Stepwise changes to a minibinder against a glycosyltransferase 2-like protein

The target is a glycosyltransferase 2-like domain-containing protein from Katanobacteria.

Target sequence: MSTFAVLITAYNEEKYLGQALSSIKNQVGLPTPFAIIVVDNASTDKTSDIAKEHGAIVVSEPQKGIAYALKAGYDYVISEGYDWVIQTDADSAVSNHWVASVVKVMDDPDIVGATGPTYFYDNSPIVKFFSGGVFAVFVWVQRLLTGTMQFVGSNMAMRLSTYQQIGGVDMSFQISADVDLSKRMQKVGKIAYLLDMKVGVSSRRFKKQPLRALYLYARGLADTIRHKSSTIELDDVR

Starting binder sequence: MLKKLFEDLDDELSRIFKELYDAFMEFAKENGISVTFSDDNKIIYDVRKNPDAEPVVQLFLQLLYFLREEKKKEKRR

Backbone model:
């Protein structure tokens, strides 16, 4: 039986992290407990305290940035000898069979990673506007233009031997480091798309700064296509 | 799972999704992409021969998920 850990990166997520960790702890269909790793990316709020209260192992990364947090998280799970990792965002809510659906497929060594569907879990007017056809089309257009963009970091499992084989996080990608990882991963082996590996995401970025969020995703998309480092820093919603 | 999905759609939606499925499987064949559907909600795909085609795979799989979820909402009423 392969070993795994759950990985979350977090920066100033005191309002959402408890919910995310609760959804992970509510997993069903598993024979044994599993480790939950939270990378605290220089938070100034109660993020680290909340992670500890929920029984997560906290890894501190003082250098702000998604790429630094991802590298710290992957370095930690590798040093602990895990075979694969499953990751989500600190403001997400995972489905009840999120872990169990992945455990079964990662026993096949030809499968290097897994992903699944994403949906909005909050019921705001902006969710109603974007969750119908508009958001789906927007996401699909971005995926067609970038190859493997979006949702990867919010809903991804990766075999750690594959992570090491492809050279790990490319630090020139400050915003889209997870997209770059997924593009390189799929060149090594098969991917599982698991309909029961579901992640609910927050619409808060669209509620607070919808035009800026769209701009930043569009800029990150352009940077990924050109294989250049992203210098765009997301406003306080990471 | 595809057969069950088609049985749950009305005739017009079933026809549209069958056409999309046929087009997608032809695209996959022409691009050297392996896609396997199983009864346990698992789709295994291999894009190593043409990695740039992966977004088309994701687009189709997201459509399948969306359709499956809309039918679940109808059954729960």
């Amino acid at each position: 039986m392969s070993t795994f850990a759950v990985l979350i990166t977090a920066y100033n997520e005191e309002k959402y992290l408890g919910q995310a960790l609760s959804s992970i702890k509510n997993q069903v269909g598993l024979p044994t407990p599993f480790a939950i790793i939270v990378v605290d990316n220089a938070s100034t709020d109660k993020t680290s305290d909340i992670a500890k209260e929920h029984g997560a192992i906290v890894v501190s990364e003082p250098q702000k940035g998604i790429a630094y947090a991802l590298k710290a998280g992957y370095d930690y799970v590798i040093s602990e000898g895990y075979d694969w990792v499953i990751q989500t965002d600190a403001d997400s809510a995972v489905s009840n069979h999120w872990v169990a659906s992945v455990v079964k497929v990662m026993d096949d060594p030809d499968i290097v990673g897994a992903t699944g569907p994403t949906y909005f879990y909050d019921n705001s007017p902006i969710v109603k506007f974007f969750s119908g056809g508009v958001f789906a089309v927007f996401v699909w257009v971005q995926r067609l233009l970038t190859g493997t963009m979006q949702f990867v970091g919010s809903n991804m499992a990766m075999r750690l031997s594959t992570y090491q084989q492809i050279g790990g996080v490319d630090m020139s990608f400050q915003i889209s480091a997870d997209v770059d990882l997924s593009k390189r991963m799929q060149k090594v082996g098969k991917i599982a798309y698991l309909l029961d590996m579901k992640v609910g995401v927050s619409s808060r970025r669209f509620k607070k700064q919808p035009l800026r969020a769209l701009y930043l995703y569009a800029r990150g998309l352009a940077d990924t296509i050109r294989h250049k480092s992203s210098t765009i820093e997301l406003d306080d919603v990471r | 799972m595809l057969k069950k999905l088609f049985e749950d759609l009305d005739d017009e939606l079933s026809r549209i999704f069958k056409e999309l499925y046929d087009a997608f499987m032809e695209f996959a064949k022409e691009n050297g992409i392996s896609v396997t559907f199983s009864d346990d909600n698992k789709i295994i795909y291999d894009v190593r021969k043409n990695p740039d085609a992966e977004p088309v795979v994701q687009l189709f799989l997201q459509l399948l998920y969306f359709l499956r979820e809309e039918k679940k909402k109808e059954k729960r009423r």

All structures and effects on binding described here are computed estimates, and none has been tested by experiment.

The first mutant has threonine in place of both Asn41 and Lys42, valine in place of Ile44 and phenylalanine in place of Leu61. On the target, whose residues here are all numbered above 100, Asn41 touches Leu195 and Asp196, Lys42 touches Val105 and Leu194, Ile44 touches Lys190 and Ala192, and Leu61 touches Tyr193. The mutant is predicted to bind better and becomes the parent sequence. Thr41 keeps the backbone hydrogen bond to Leu195, Val44 reaches Ile111, Phe61 lies against Tyr193, and the binder's Asp39 gains a salt bridge to Lys104. Threonine and valine favor extended backbones and may steady the binder strand that pairs with the target.

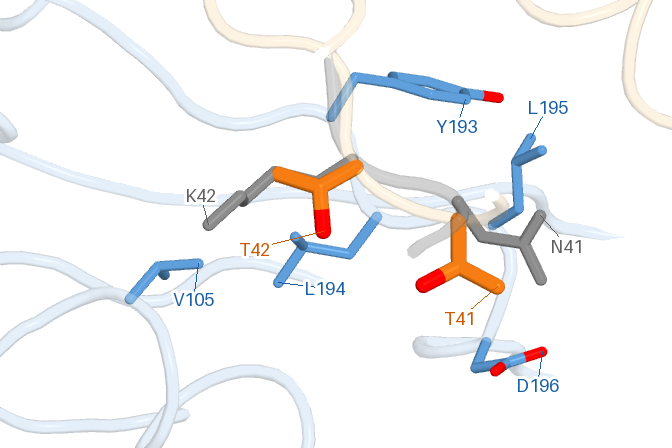
Threonines in place of Asn41 and Lys42 near the target's Leu194, Leu195 and Asp196, with old side chains gray, new ones orange and target residues blue. Throughout, dashed lines are the polar contacts of just the one model drawn; the description keeps to bonds found in a majority of the models.

The next mutant puts methionine in place of Asp39, tyrosine in place of Leu59, valine in place of Tyr65 and lysine in place of Arg68. Asp39 and Arg68 form salt bridges with the target's Lys104 and Asp196, Leu59 grazes Trp140, and Tyr65 rests on Pro117 and Lys198. The combination is computed to be highly unfavorable. No reliable complex emerges, perhaps because a charge pair and an aromatic contact are removed together.

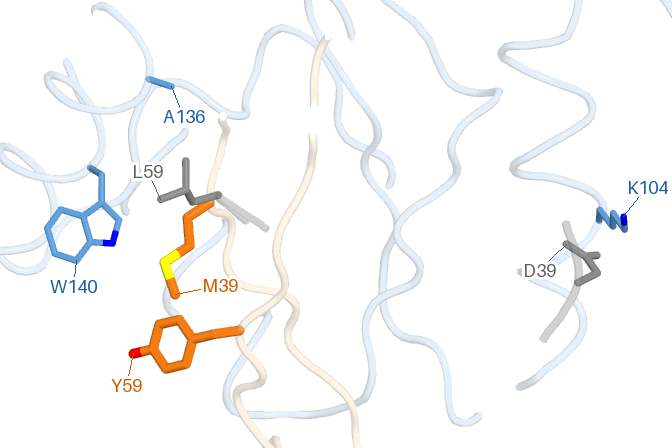
Tyrosine in place of Leu59 and methionine in place of Asp39, overlaid on the parent pose near the target's Trp140 and Lys104.

Glutamate in place of Leu9 and asparagine in place of Asp10, both without steady target contacts, are combined with alanine in place of Glu54, which touches the target's Gln186, and serine in place of Leu59. The set is predicted to be harmless but no improvement, so the parent stays. Ala54 scarcely reaches Gln186, while Ser59 meets Trp140. Neither helix position seems to need a long side chain.

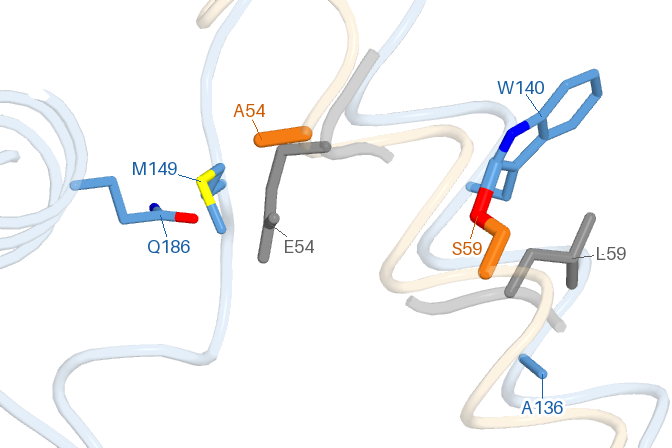
Serine in place of Leu59 and alanine in place of Glu54, with the target's Trp140 and Gln186.

Another mutant carries arginine in place of Tyr45, aspartate in place of Glu54, and glutamine in place of both Phe61 and Glu69. Tyr45 and Phe61 both lie against the target's Tyr193, and Tyr45 also pairs with Ile191. Glu54 touches Gln186, and Glu69 brushes Lys198. This is expected to be a far weaker binder. The model cannot place it with confidence, plausibly because polar groups replace the rings covering a hydrophobic patch.

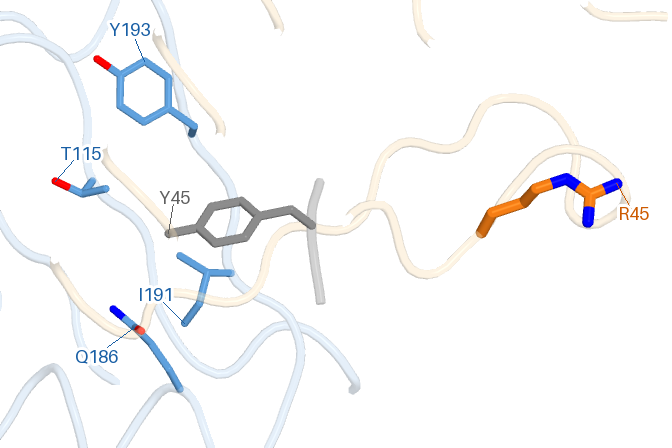
Arginine in place of Tyr45, overlaid on the parent pose beside the target's Ile191 and Tyr193.

Next come lysine in place of Arg48, isoleucine in place of Gln62 and tyrosine in place of Arg68. Arg48 hydrogen bonds to the backbone of the target's Val188, Gln62 does so to the Thr118 backbone and to Tyr193, and Arg68 pairs with Asp196. These replacements are predicted to be very harmful. Lys48 loses its hydrogen bond, Ile62 touches only Ala136, and Tyr68 trades the salt bridge for a hydrogen bond. The missing polar anchors are the likely cost.

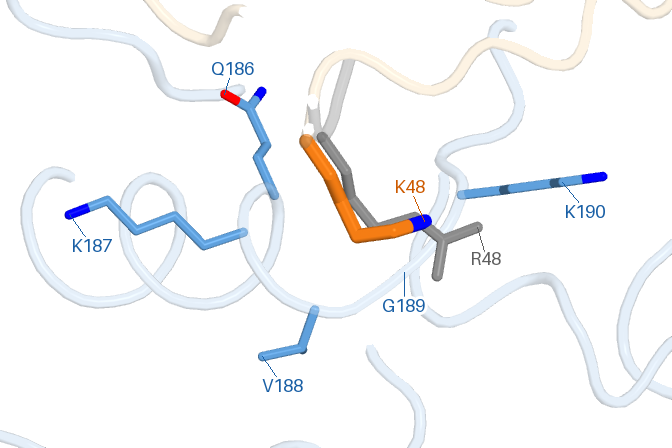
Lysine in place of Arg48, beside the target's Lys187, Val188 and Gly189.

In the binder's third helix, glutamine goes in place of Pro55, leucine in place of Gln58 and proline in place of Tyr65. Pro55 has no steady partner, Gln58 touches the target's Tyr193, and Tyr65 covers Pro117 and Lys198. The mutant is predicted to bind worse. The pose shifts, Leu58 adds Gln150, and Pro65 retains only Pro117. Proline lacks a backbone NH and may distort the helix.

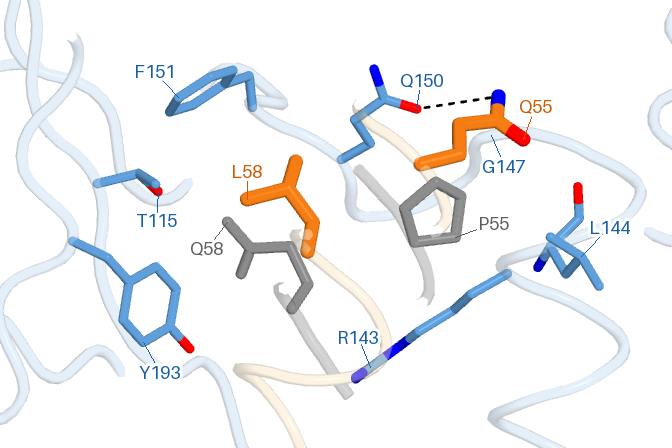
Leucine in place of Gln58 and glutamine in place of Pro55, near the target's Arg143, Gln150 and Tyr193.

Returning to the strand, a mutant has tryptophan in place of Thr41 and tyrosine in place of Val44, along with aspartate in place of Phe61. The old residues contact the target's Leu195 and Asp196, Ile111 and Lys190, and Tyr193, respectively. The result is computed to be strongly unfavorable. No dependable pose is found. Large rings may crowd the strand pairing, and aspartate would bring charge to a hydrophobic contact.

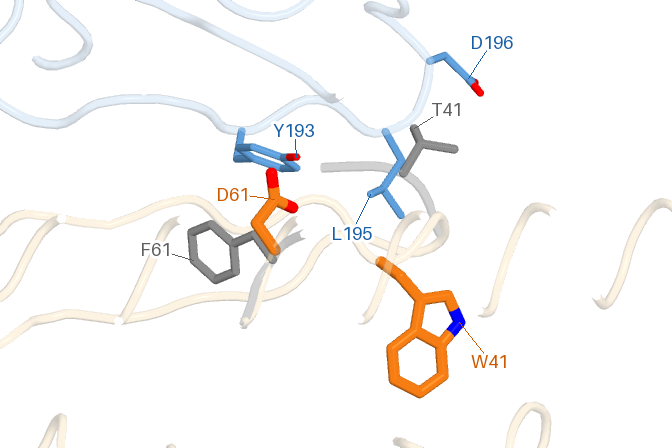
Tryptophan in place of Thr41 and aspartate in place of Phe61, overlaid on the parent pose by the target's Tyr193, Leu195 and Asp196.

Methionine in place of Thr41 is then tried with histidine in place of Gln58 and tyrosine in place of Leu59, which give up side chains near the target's Asp196, Tyr193 and Trp140, respectively. A weaker binder is expected. Met41 and Tyr59 actually pack more against Leu195 and Trp140, and His58 keeps Tyr193, so the contacts do not explain the decline.

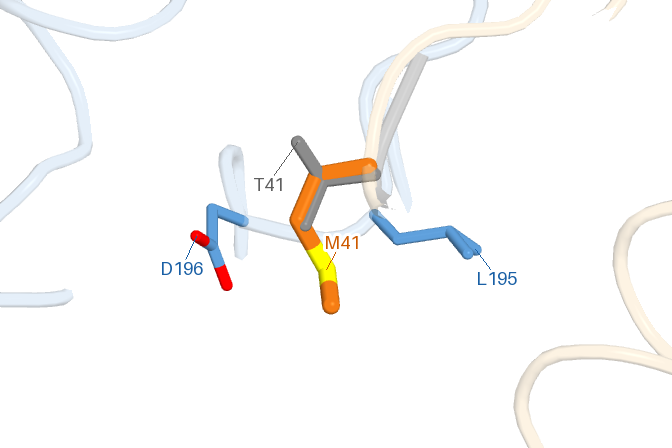
Methionine in place of Thr41, with the target's Leu195 and Asp196.

The following mutant has asparagine in place of Asp40, isoleucine in place of Val44, glycine in place of Asp46 and leucine in place of Phe66. Asp40 skims the target's Leu195, Val44 and Asp46 flank Lys190, and Phe66 has no lasting contact. The changes are predicted to be harmful. Ile44 adds Ala192 and Leu66 finds Ala136, but Gly46 hardly reaches Lys190, and the binder's Arg48 packs less closely. Flexible glycine may loosen the end of the strand.

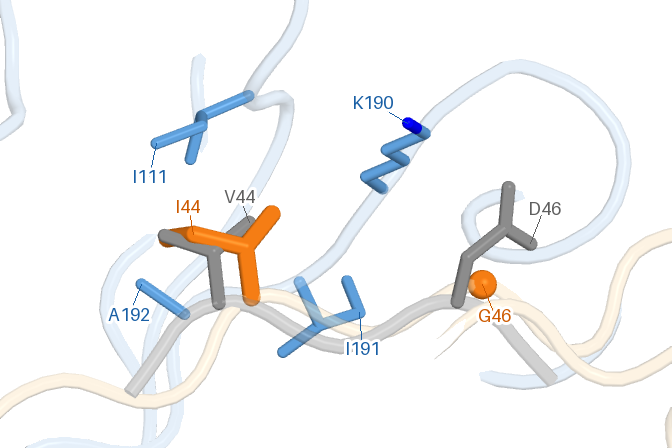
Isoleucine in place of Val44 and glycine in place of Asp46, near the target's Ile111, Lys190 and Ala192.

Proline in place of Glu12, methionine in place of Leu63 and phenylalanine in place of Leu64, all without steady target contacts, accompany tryptophan in place of Tyr65, which sits on the target's Pro117 and Lys198. This mutant is expected to be a stronger binder and becomes the parent sequence. Trp65 keeps those partners and adds Tyr119 and Leu195. Its broader ring probably fills the site better, although the other replacements may contribute.

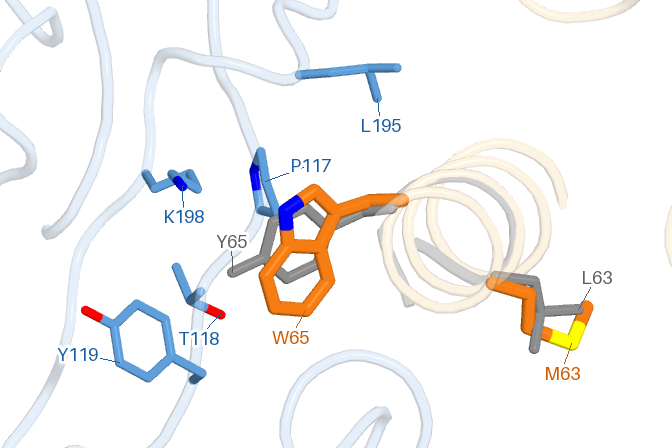
Tryptophan in place of Tyr65 and methionine in place of Leu63, with the target's Pro117, Tyr119, Leu195 and Lys198.

Asparagine in place of Lys18, glycine in place of Leu59 and leucine in place of Lys75 follow. Neither lysine holds the target, and Leu59 only grazes its Trp140. The set is computed to be favorable and is carried forward as the parent sequence. None of the new residues makes a steady contact, though the binder's Glu69 gains a salt bridge to Lys198. Any benefit appears indirect.

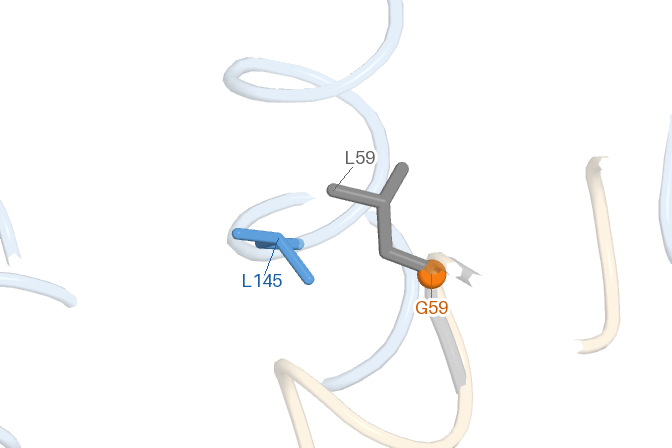
Glycine in place of Leu59 near the target's Leu145, with the old binder overlaid on the new pose.

A further mutant has glutamate in place of Asp40, alanine in place of Arg48, and phenylalanine in place of both Trp65 and Glu69. Asp40 skims the target's Leu195, Arg48 spans Lys187 to Gly189, Trp65 fills the site around Pro117, and Glu69 pairs with Lys198. It is predicted to bind worse. Ala48 retains only Lys187, Phe65 loses Tyr119 and Leu195, and the salt bridge disappears. Any of these losses could be responsible.

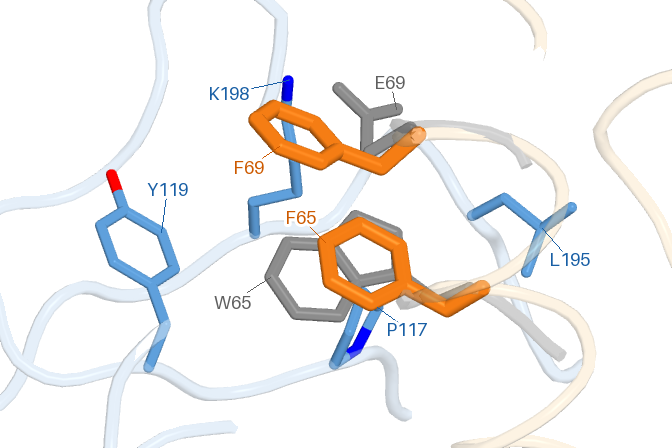
Phenylalanines in place of Trp65 and Glu69, with the target's Pro117, Tyr119, Leu195 and Lys198.

Methionine in place of both Leu2 and Gln62 is joined by asparagine in place of Tyr45. Leu2 touches the target's Leu195, Tyr45 covers Ile191 and Tyr193, and Gln62 links Thr118 and Tyr193. A much weaker binder is expected. Met2 keeps its contact and Asn45 still pairs with Ile191, but the ring's packing is gone, and Met62 meets Val139 without hydrogen bonding. Backbone pairing alone seems insufficient.

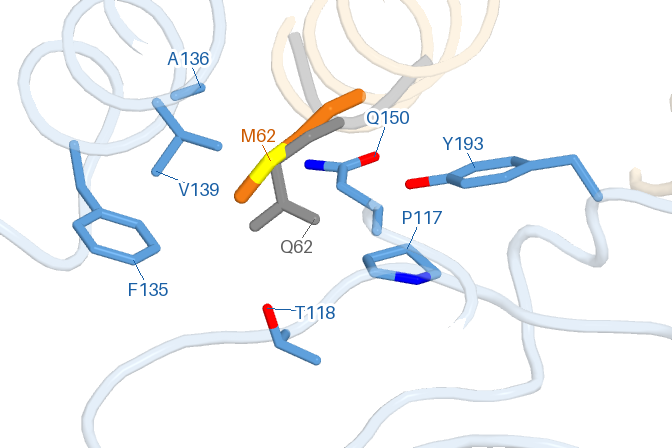
Methionine in place of Gln62, near the target's Thr118, Val139 and Tyr193.

Another combination puts proline in place of Ile43, asparagine in place of Pro55, valine in place of Gln58 and arginine in place of Phe61. Ile43 pairs with the backbone of the target's Tyr193, Pro55 now touches Met149, Gln58 brushes Thr115 and Tyr193, and Phe61 leans on Tyr193. It is predicted to be severely harmful, and no trustworthy complex forms. Proline cannot donate a backbone hydrogen bond and probably breaks the pairing, while position 61 again turns polar.

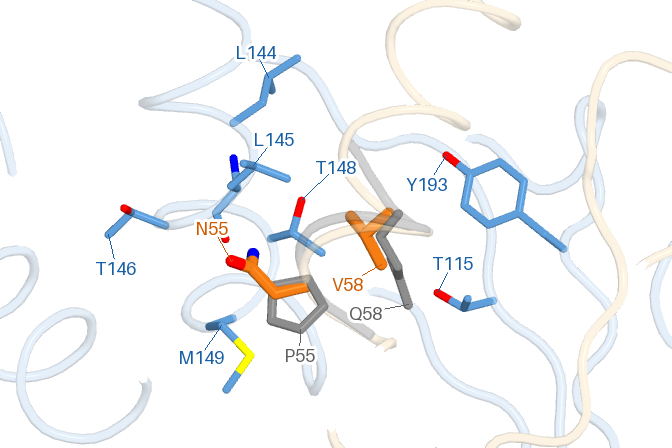
Asparagine in place of Pro55 and valine in place of Gln58, overlaid on the parent pose near the target's Thr115, Met149 and Tyr193.

Histidine in place of Asp39 and asparagine in place of Glu69 alter the partners of the target's Lys104 and Lys198. With them come valine in place of Ile43 and lysine in place of Gln62, both hydrogen bonded to Tyr193. The mutant is predicted to bind far worse. Val43 preserves the pairing, but both salt bridges vanish and Lys62 scarcely reaches Thr118 or Tyr193. Every mutant lacking Gln62 fares badly, suggesting that its amide, both donor and acceptor, is hard to replace.

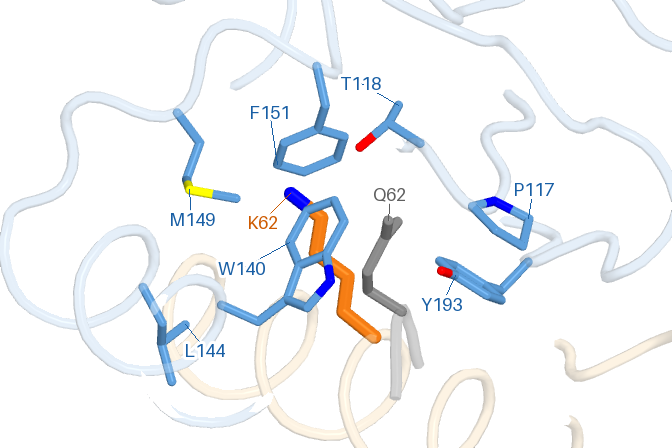
Lysine in place of Gln62, with the target's Pro117, Thr118 and Tyr193.

Valine in place of Thr41, phenylalanine in place of Pro55, tryptophan in place of Phe61 and isoleucine in place of Glu69 come next. Thr41 now hydrogen bonds to the target's Lys104, Pro55 touches Met149, Phe61 touches Tyr193, and Glu69 pairs with Lys198. The set is computed to be very unfavorable. Phe55 adds Trp140 and Arg143, but the pose shifts and the polar links to both lysines are lost. The added bulk may displace the binder.

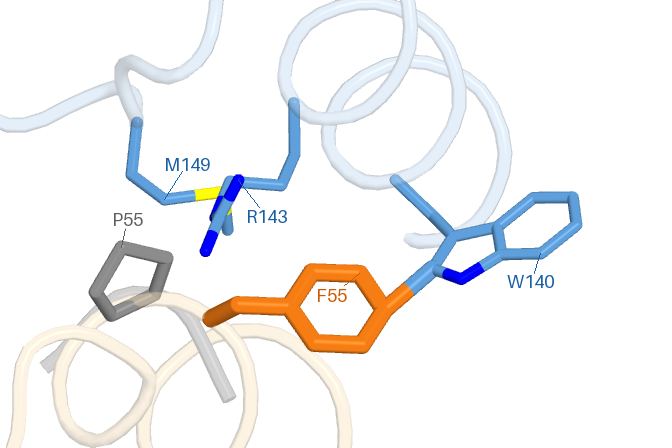
Phenylalanine in place of Pro55 near the target's Trp140, Arg143 and Met149, with the old binder overlaid on the new pose.

The best design combines the replacements of the first mutant with those of the mutants introducing Trp65 and Gly59. It is predicted to bind far better than the starting sequence, with a confidently modeled interface.

Final binder sequence: MLKKLFEDLDDPLSRIFNELYDAFMEFAKENGISVTFSDDTTIVYDVRKNPDAEPVVQGFFQMFWFLREEKKKELRR

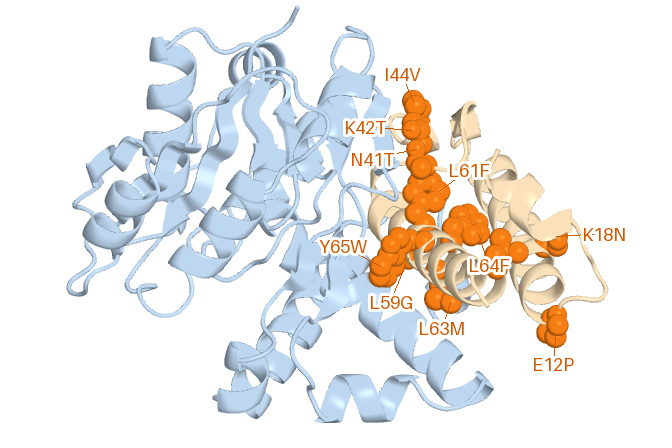
The final complex, with the target pale blue, the binder pale orange and side chains that differ from the start as orange spheres.

Because replacements always come in groups, individual preferences remain inferences. The predictions favor a binder whose residues 41, 43 and 45 pair by backbone hydrogen bonds with the target's Leu195, Tyr193 and Ile191, with compact threonines at 41 and 42 and valine at 44. They favor aromatic rings on the target's hydrophobic surface: Tyr45 and Phe61 against Tyr193, and Trp65 among Pro117, Tyr119, Leu195 and Lys198. Gln62 supplies hydrogen bonds to Thr118 and Tyr193, and Arg48 to the Val188 backbone. The binder's Asp39, Arg68 and Glu69 complement the target's Lys104, Asp196 and Lys198, while position 59 can stay small. The predictions argue against proline in the paired strand or at 65, losing the rings at 45 or 61, replacing Gln62, removing the charge pairs, and adding bulk at 41, 55 or 59.